# Nanobody design against PrtN

The target is the phage-related pyocin activator protein PrtN from Neisseriales.

Target sequence: MSRTAFLLMAQYEKPLIPLESAAADFLGISARLAKERAAAGTLPFPTMRLADSQKAPRLVHVDDLAKWIDETREDARKQWERSQV

Starting nanobody, numbered sequentially along the chain: QVQLQESGGGLVQAGGSLRLSCAASGRTDLINITGWFRQAPGKEREFVATIYWLNGITYYTDSVKGRFTISRDNAKNTVYLQMNSLKPDDTAVYYCAAAIGYIRYATSASLYDYWGQGTQVTVSS

All structures and outcomes here are computed, not measured, with each change judged by how a structure predictor scores the interface.

## Step 1: T58L/R104Y

The binder's T58, in CDR2, hydrogen-bonds to target Q79 and R82. Its R104, in CDR3, forms salt bridges with E71, E74 and D75. With both replaced, predicted affinity is lower, and no reliable pose emerges. Removing a positive charge beside this acidic helix may be costly, but the changes cannot be separated.

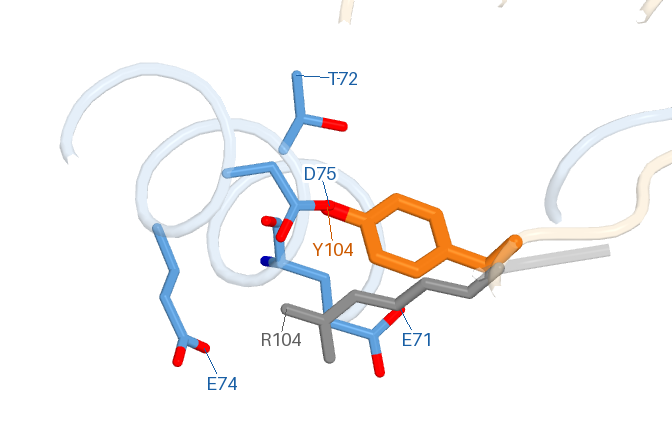
R104Y on the earlier pose near E71, E74 and D75, with the old side chain gray, the new one orange and target residues blue. Throughout, dashed lines are the polar contacts of just the one model drawn; some don't hold up in repeat predictions, and the text doesn't count them.

## Step 2: Y102E

Y102, in CDR3, rests against target P44 and W68. Glutamate is predicted to impair binding and leaves the docking uncertain. A charged group probably suits these nonpolar rings poorly.

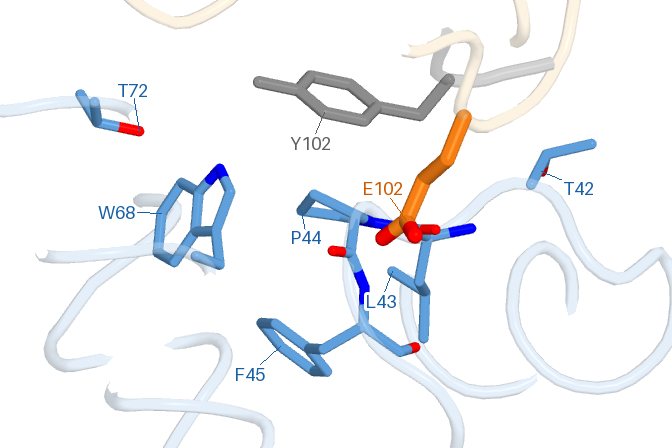
Y102E on the earlier pose, near target P44 and W68.

## Step 3: G56P

G56, in CDR2, only grazes target Q79. The proline variant is inferior by the score and cannot be placed with confidence. Proline may restrict a backbone shape that the loop needs.

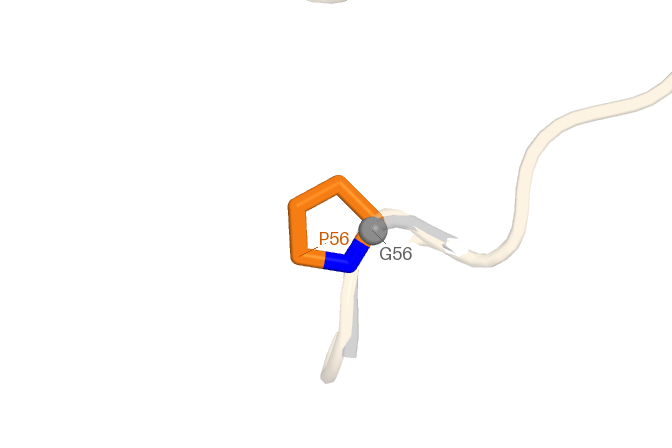
G56P on the earlier pose, with no target residue close enough to draw.

## Step 4: Y102F

This change keeps the binder ring that lies on target P44 and W68 but removes its hydroxyl. The modelled interaction gets weaker, with no dependable pose. The ring alone appears insufficient, although the starting contacts do not show why.

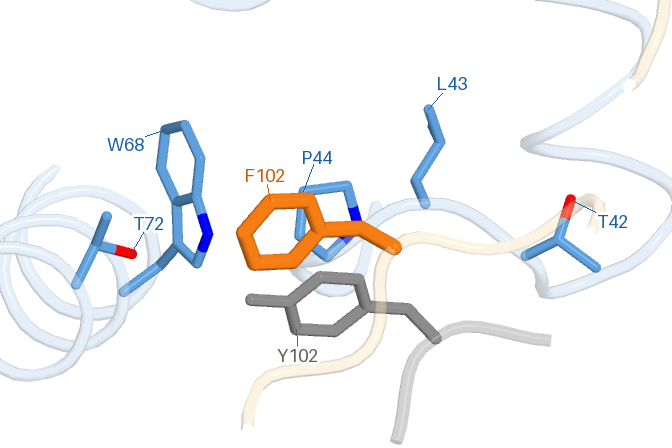
Y102F with target T42, P44 and W68.

## Step 5: Y52D

Y52, in CDR2, has no persistent contact with the target. With aspartate, predicted affinity is much higher, and this variant becomes the incumbent.

D52 makes no lasting contact either, but its neighbours do: L54 now packs against target P44, N55 meets T72, and T58 gains a hydrogen bond to R82. The Y59–D75 and R104–E74 binder–target links are lost. The benefit seems indirect, perhaps because a smaller residue lets CDR2 settle differently.

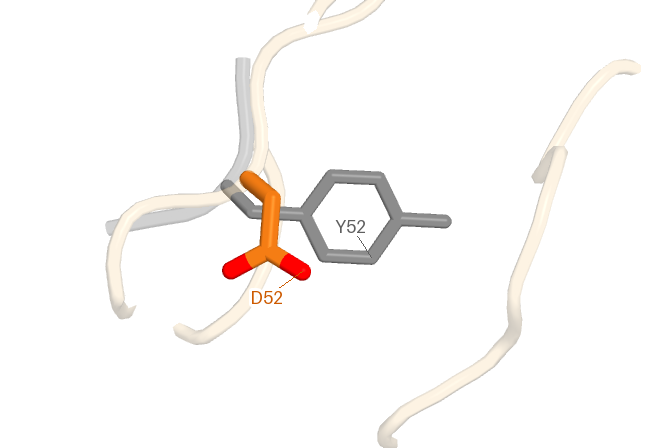
Y52D, with no target residue within drawing range.

## Step 6: Y102F

In the new incumbent, binder Y102 hydrogen-bonds to target W68 as well as packing against it and P44. Phenylalanine is far inferior by the score. It keeps the packing but loses the bond, and the CDR2 contacts gained in step 5 disappear. The hydroxyl may help position the wider interface.

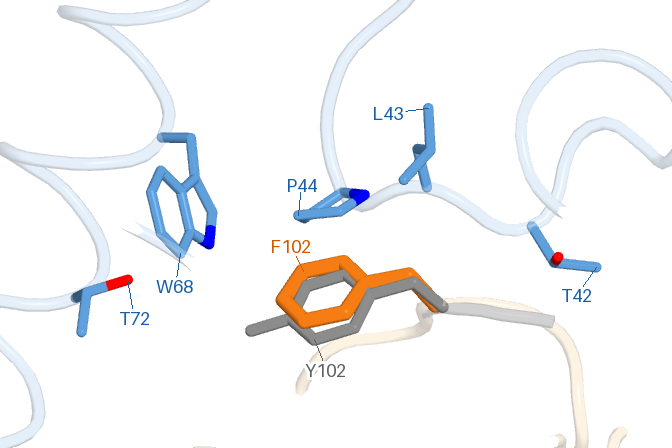
Y102F beside target P44, W68 and T72.

## Step 7: N32S

N32, in CDR1, hydrogen-bonds to target R37 and the backbone of T42. Serine makes the modelled interaction much weaker, and no convincing pose is found. In this background, the shorter side chain may be unable to bridge both partners.

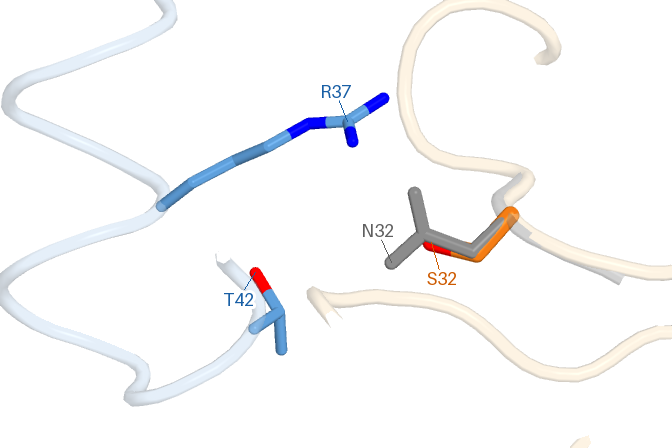
N32S on the earlier pose, near target R37 and T42.

## Step 8: N32S/G101K

The same change at N32, the partner of target R37 and T42, now comes with lysine at CDR3's G101, which skims T42. The pair is predicted to improve binding and is carried forward.

S32 bonds only to R37, K101 brushes G41 and T42, and binder N55 leaves T72. Since N32S alone fares badly, G101K makes the difference in this background, though its light contacts do not explain how. G101K is not tested alone, so serine's contribution is unknown.

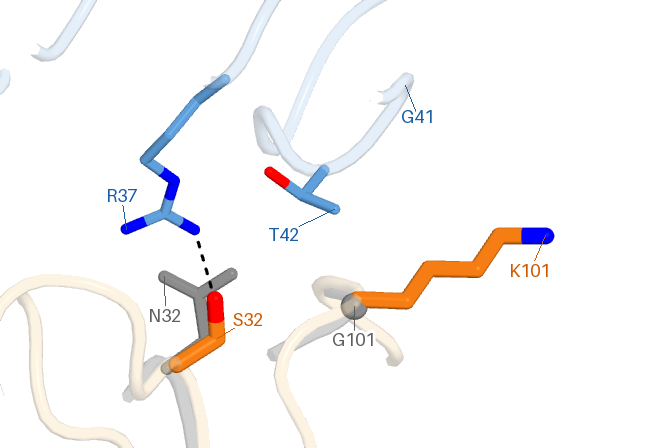
N32S/G101K with target R37, G41 and T42.

## Step 9: L54F

L54, in CDR2, packs against target P44. Phenylalanine is superior by the score and joins the incumbent.

The ring reaches L27 and R37 as well as P44, and binder N55 returns to T72 with a hydrogen bond. The bonds from binder T58 to R82 and R104 to T72 go. A broad, flat side chain probably covers this patch better than leucine.

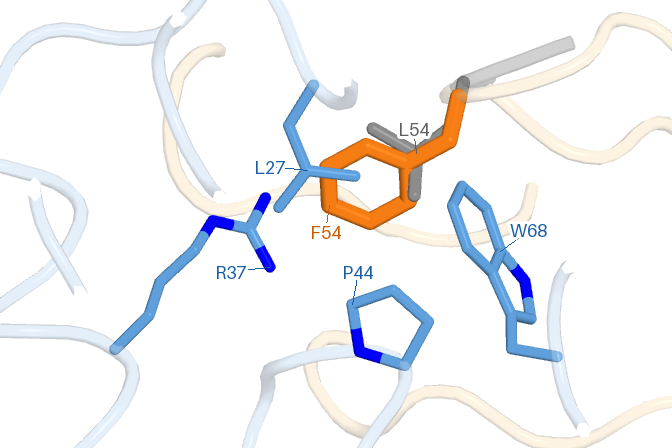
L54F among target L27, R37, P44 and W68.

## Step 10: S32D

Binder S32 hydrogen-bonds to target R37. With aspartate, predicted affinity is far lower. D32 does form a salt bridge with R37, but the backbone bonds from binder D29, L30 and I31 to that arginine vanish. The new charge may draw R37 away from a more valuable arrangement.

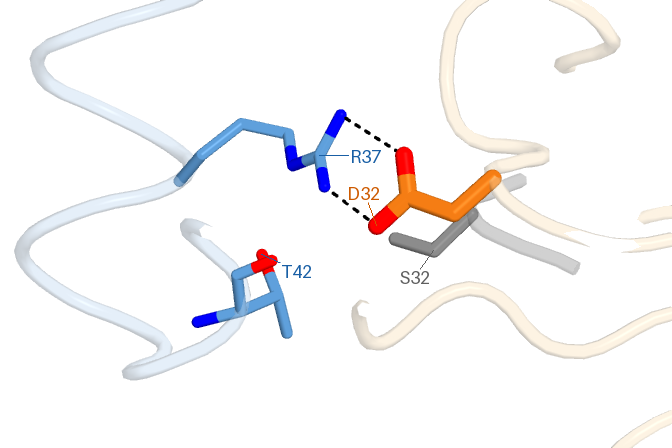
S32D with target R37 and T42.

## Step 11: F54I/Y105D

Binder F54 covers target L27, R37 and P44, while Y105, in CDR3, packs against and hydrogen-bonds to D75. Together, the changes are predicted to impair binding severely.

I54 no longer reaches R37, which also loses its backbone bonds from binder L30 and I31. D105 has no stable contact and may be repelled by D75. Either change could be responsible.

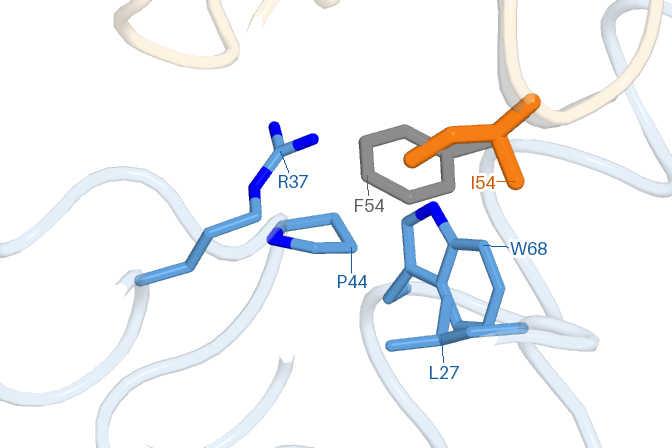
F54I with target L27, R37 and P44.

## Step 12: S32V

Valine replaces the binder serine that bonds to target R37. The modelled interaction gets much weaker. V32 only grazes R37 and T42, and R37 loses contact with binder I31 and F54, despite a new backbone bond from I100. A neutral hydrogen-bonding side chain seems to suit this site better.

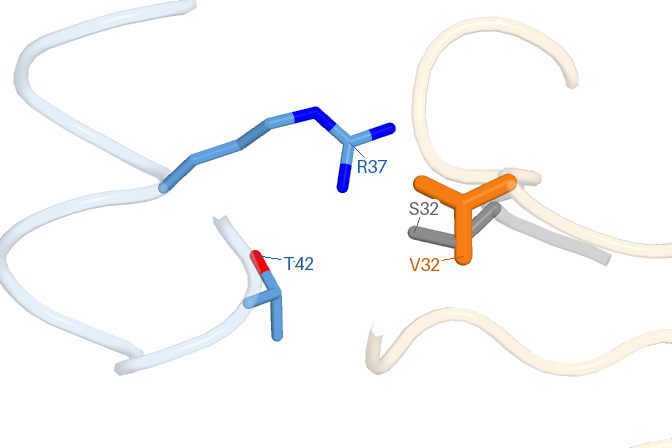
S32V beside target R37 and T42.

## Step 13: R104N

Binder R104 lies along target E71 and forms salt bridges with E71 and D75. Asparagine is inferior by the score. It makes a hydrogen bond to E71 but loses D75, suggesting that arginine's charge and reach matter here.

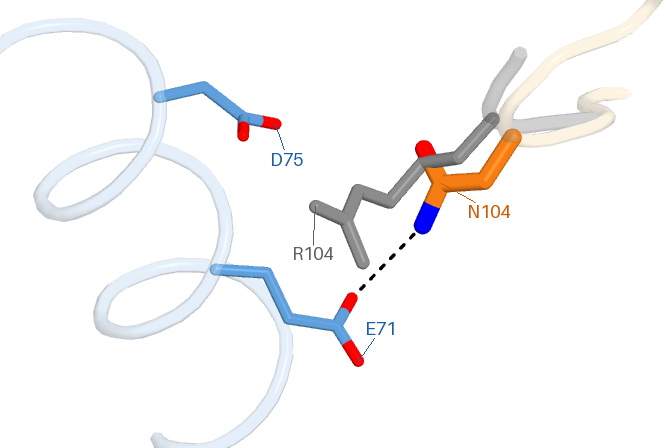
R104N with target E71 and D75.

## Step 14: D29I

D29, in CDR1, packs against target L33, and its backbone bonds to R37. Predicted affinity is much lower with isoleucine.

I29 adds packing against E36 and a backbone bond to T42. However, binder R27 loses its salt bridge with E36, and L30 and S32 lose their bonds to R37. The extra packing seems to come at the price of a rearranged polar network.

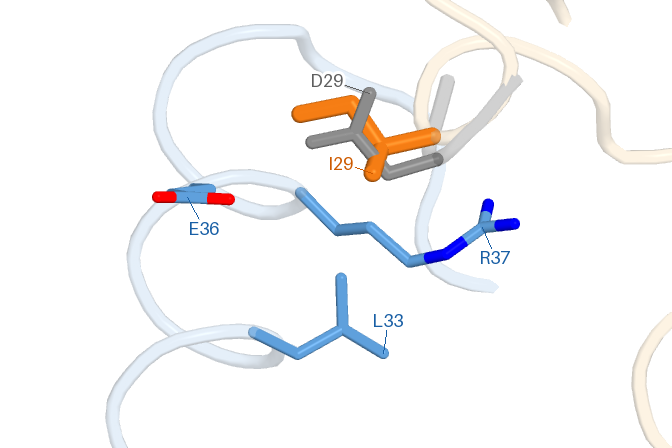
D29I near target L33, E36 and R37, with the old binder laid onto the new pose.

## Step 15: N55Y/I100W

N55, in CDR2, packs against and hydrogen-bonds to target T72, and I100, in CDR3, rests on T42. The double change is far inferior by the score.

Y55 reaches W68 and the backbone of F26, while W100 stays on T42. The hydrogen bond from binder Y102 to W68 is lost, echoing step 6. The added bulk may disturb it, though neither change is isolated.

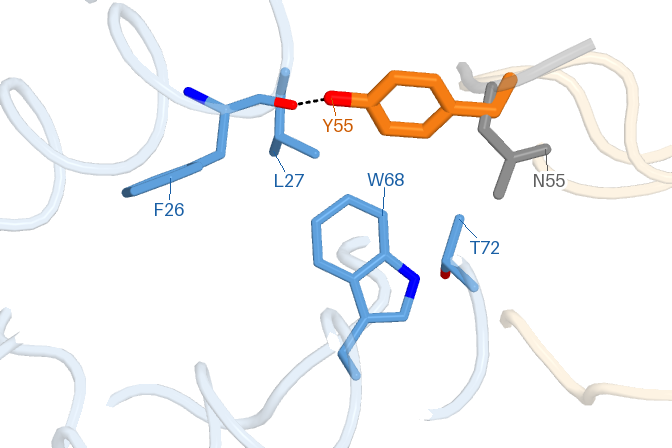
N55Y with target F26, L27, W68 and T72.

## Step 16: F54T/R104L

These changes replace the binder's ring on target L27, R37 and P44 and its charged partner for E71 and D75. The modelled interaction becomes far weaker, with no trustworthy pose. Lost packing and lost salt bridges could both contribute, in unknown shares.

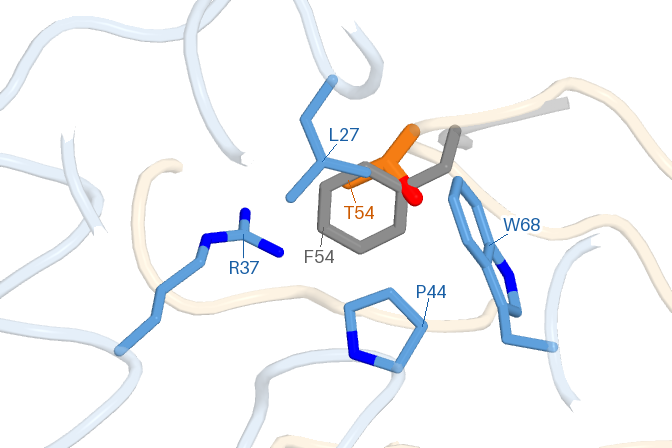
F54T with target L27, R37, P44 and W68.

## Step 17: F54M

Here the binder ring spanning target L27, R37 and P44 is changed alone, to methionine. This is predicted to impair binding. M54 retains only P44, and neighbouring N55 comes away from T72. A flexible hydrophobic chain apparently cannot match the ring's coverage.

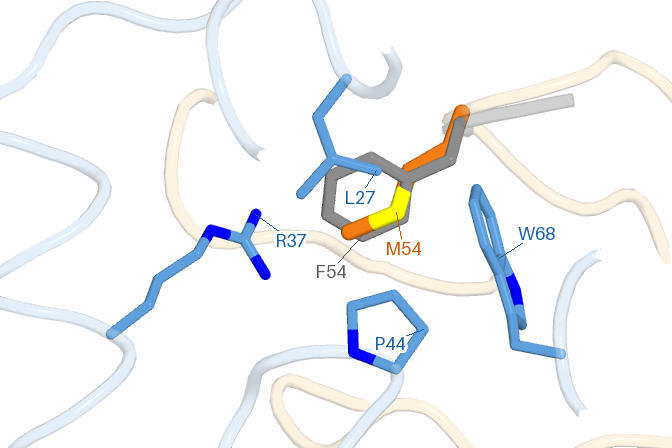
F54M among target L27, R37 and P44.

## Step 18: I31W

I31, in CDR1, bonds to target R37 through its backbone. Tryptophan gives lower predicted affinity. That bond survives and binder L30 gains packing against E36 and R37, but N55 loses T72. The local contacts offer no clear explanation, so the cost may be indirect.

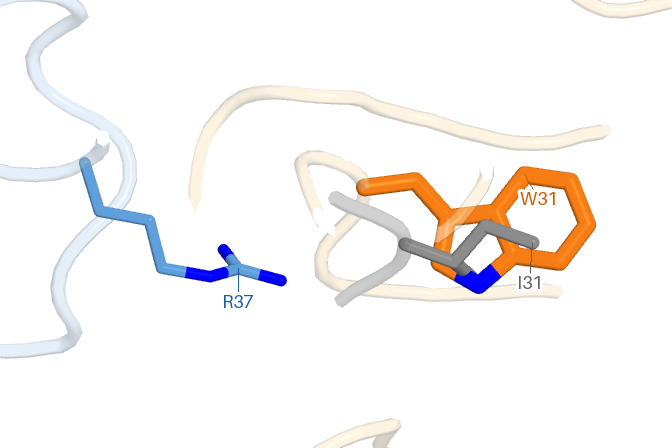
I31W beside target R37.

## Step 19: D29N/Y102M

Binder D29 contacts target L33 and R37, while Y102 packs against P44 and W68 and hydrogen-bonds to the latter. The pair is predicted to impair binding greatly.

N29 keeps the old contacts, but M102 loses W68. Binder F54 also leaves P44, and N55 leaves T72. Earlier results at position 102 make Y102M the likelier cause, though D29N cannot be excluded.

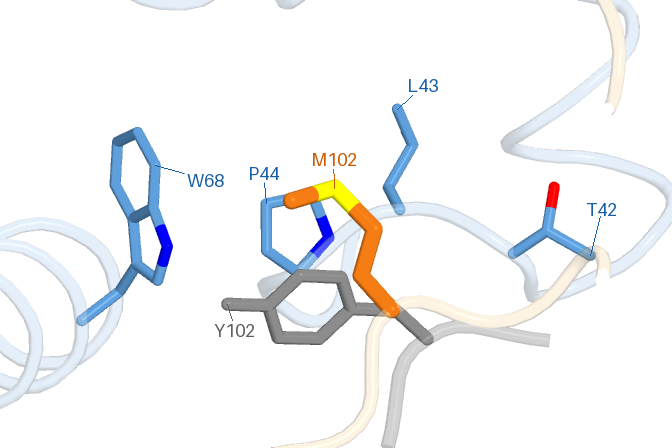
Y102M with target T42, P44 and W68.

## The resulting design

The best design overall comes from step 9 and carries N32S/Y52D/L54F/G101K. Its predicted affinity is far higher than that of the starting nanobody, and its interface is modelled with confidence.

Final sequence: QVQLQESGGGLVQAGGSLRLSCAASGRTDLISITGWFRQAPGKEREFVATIDWFNGITYYTDSVKGRFTISRDNAKNTVYLQMNSLKPDDTAVYYCAAAIKYIRYATSASLYDYWGQGTQVTVSS

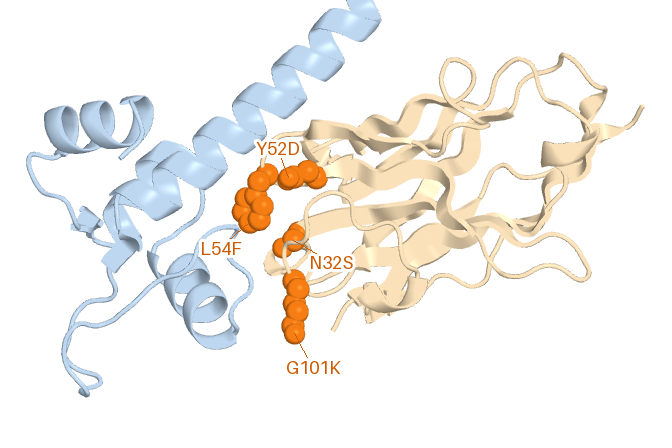
The final complex, with the target pale blue, the binder pale orange and the changed side chains as orange spheres.

## What the predictions favor against PrtN

Around target R37, the predictions favor a CDR1 that offers backbone hydrogen bonds from positions 29 to 31, with R27 paired to target E36. Binder position 32 suits a small, neutral, polar side chain: asparagine, or serine when K101 is present. Aspartate or valine there, and isoleucine at 29, disturb this network.

On the surface formed by target L27, P44 and W68, they favor aromatic residues. Phenylalanine is the best of those tried at binder position 54, and position 102 prefers tyrosine, hydroxyl included. Nearby, binder N55 meets target T72 and I100 rests on T42.

Along the helix bearing target E71 and D75, they favor a long, positive side chain at binder position 104. Y105, I57 and T58 complete the contacts with target D75, A76 and Q79, although none is tested alone.

Residues with little or no contact also matter: the predictions prefer aspartate to tyrosine at binder position 52 and glycine to proline at 56. They argue against adding bulk or a salt bridge at the expense of existing hydrogen bonds, especially those to target R37 and W68.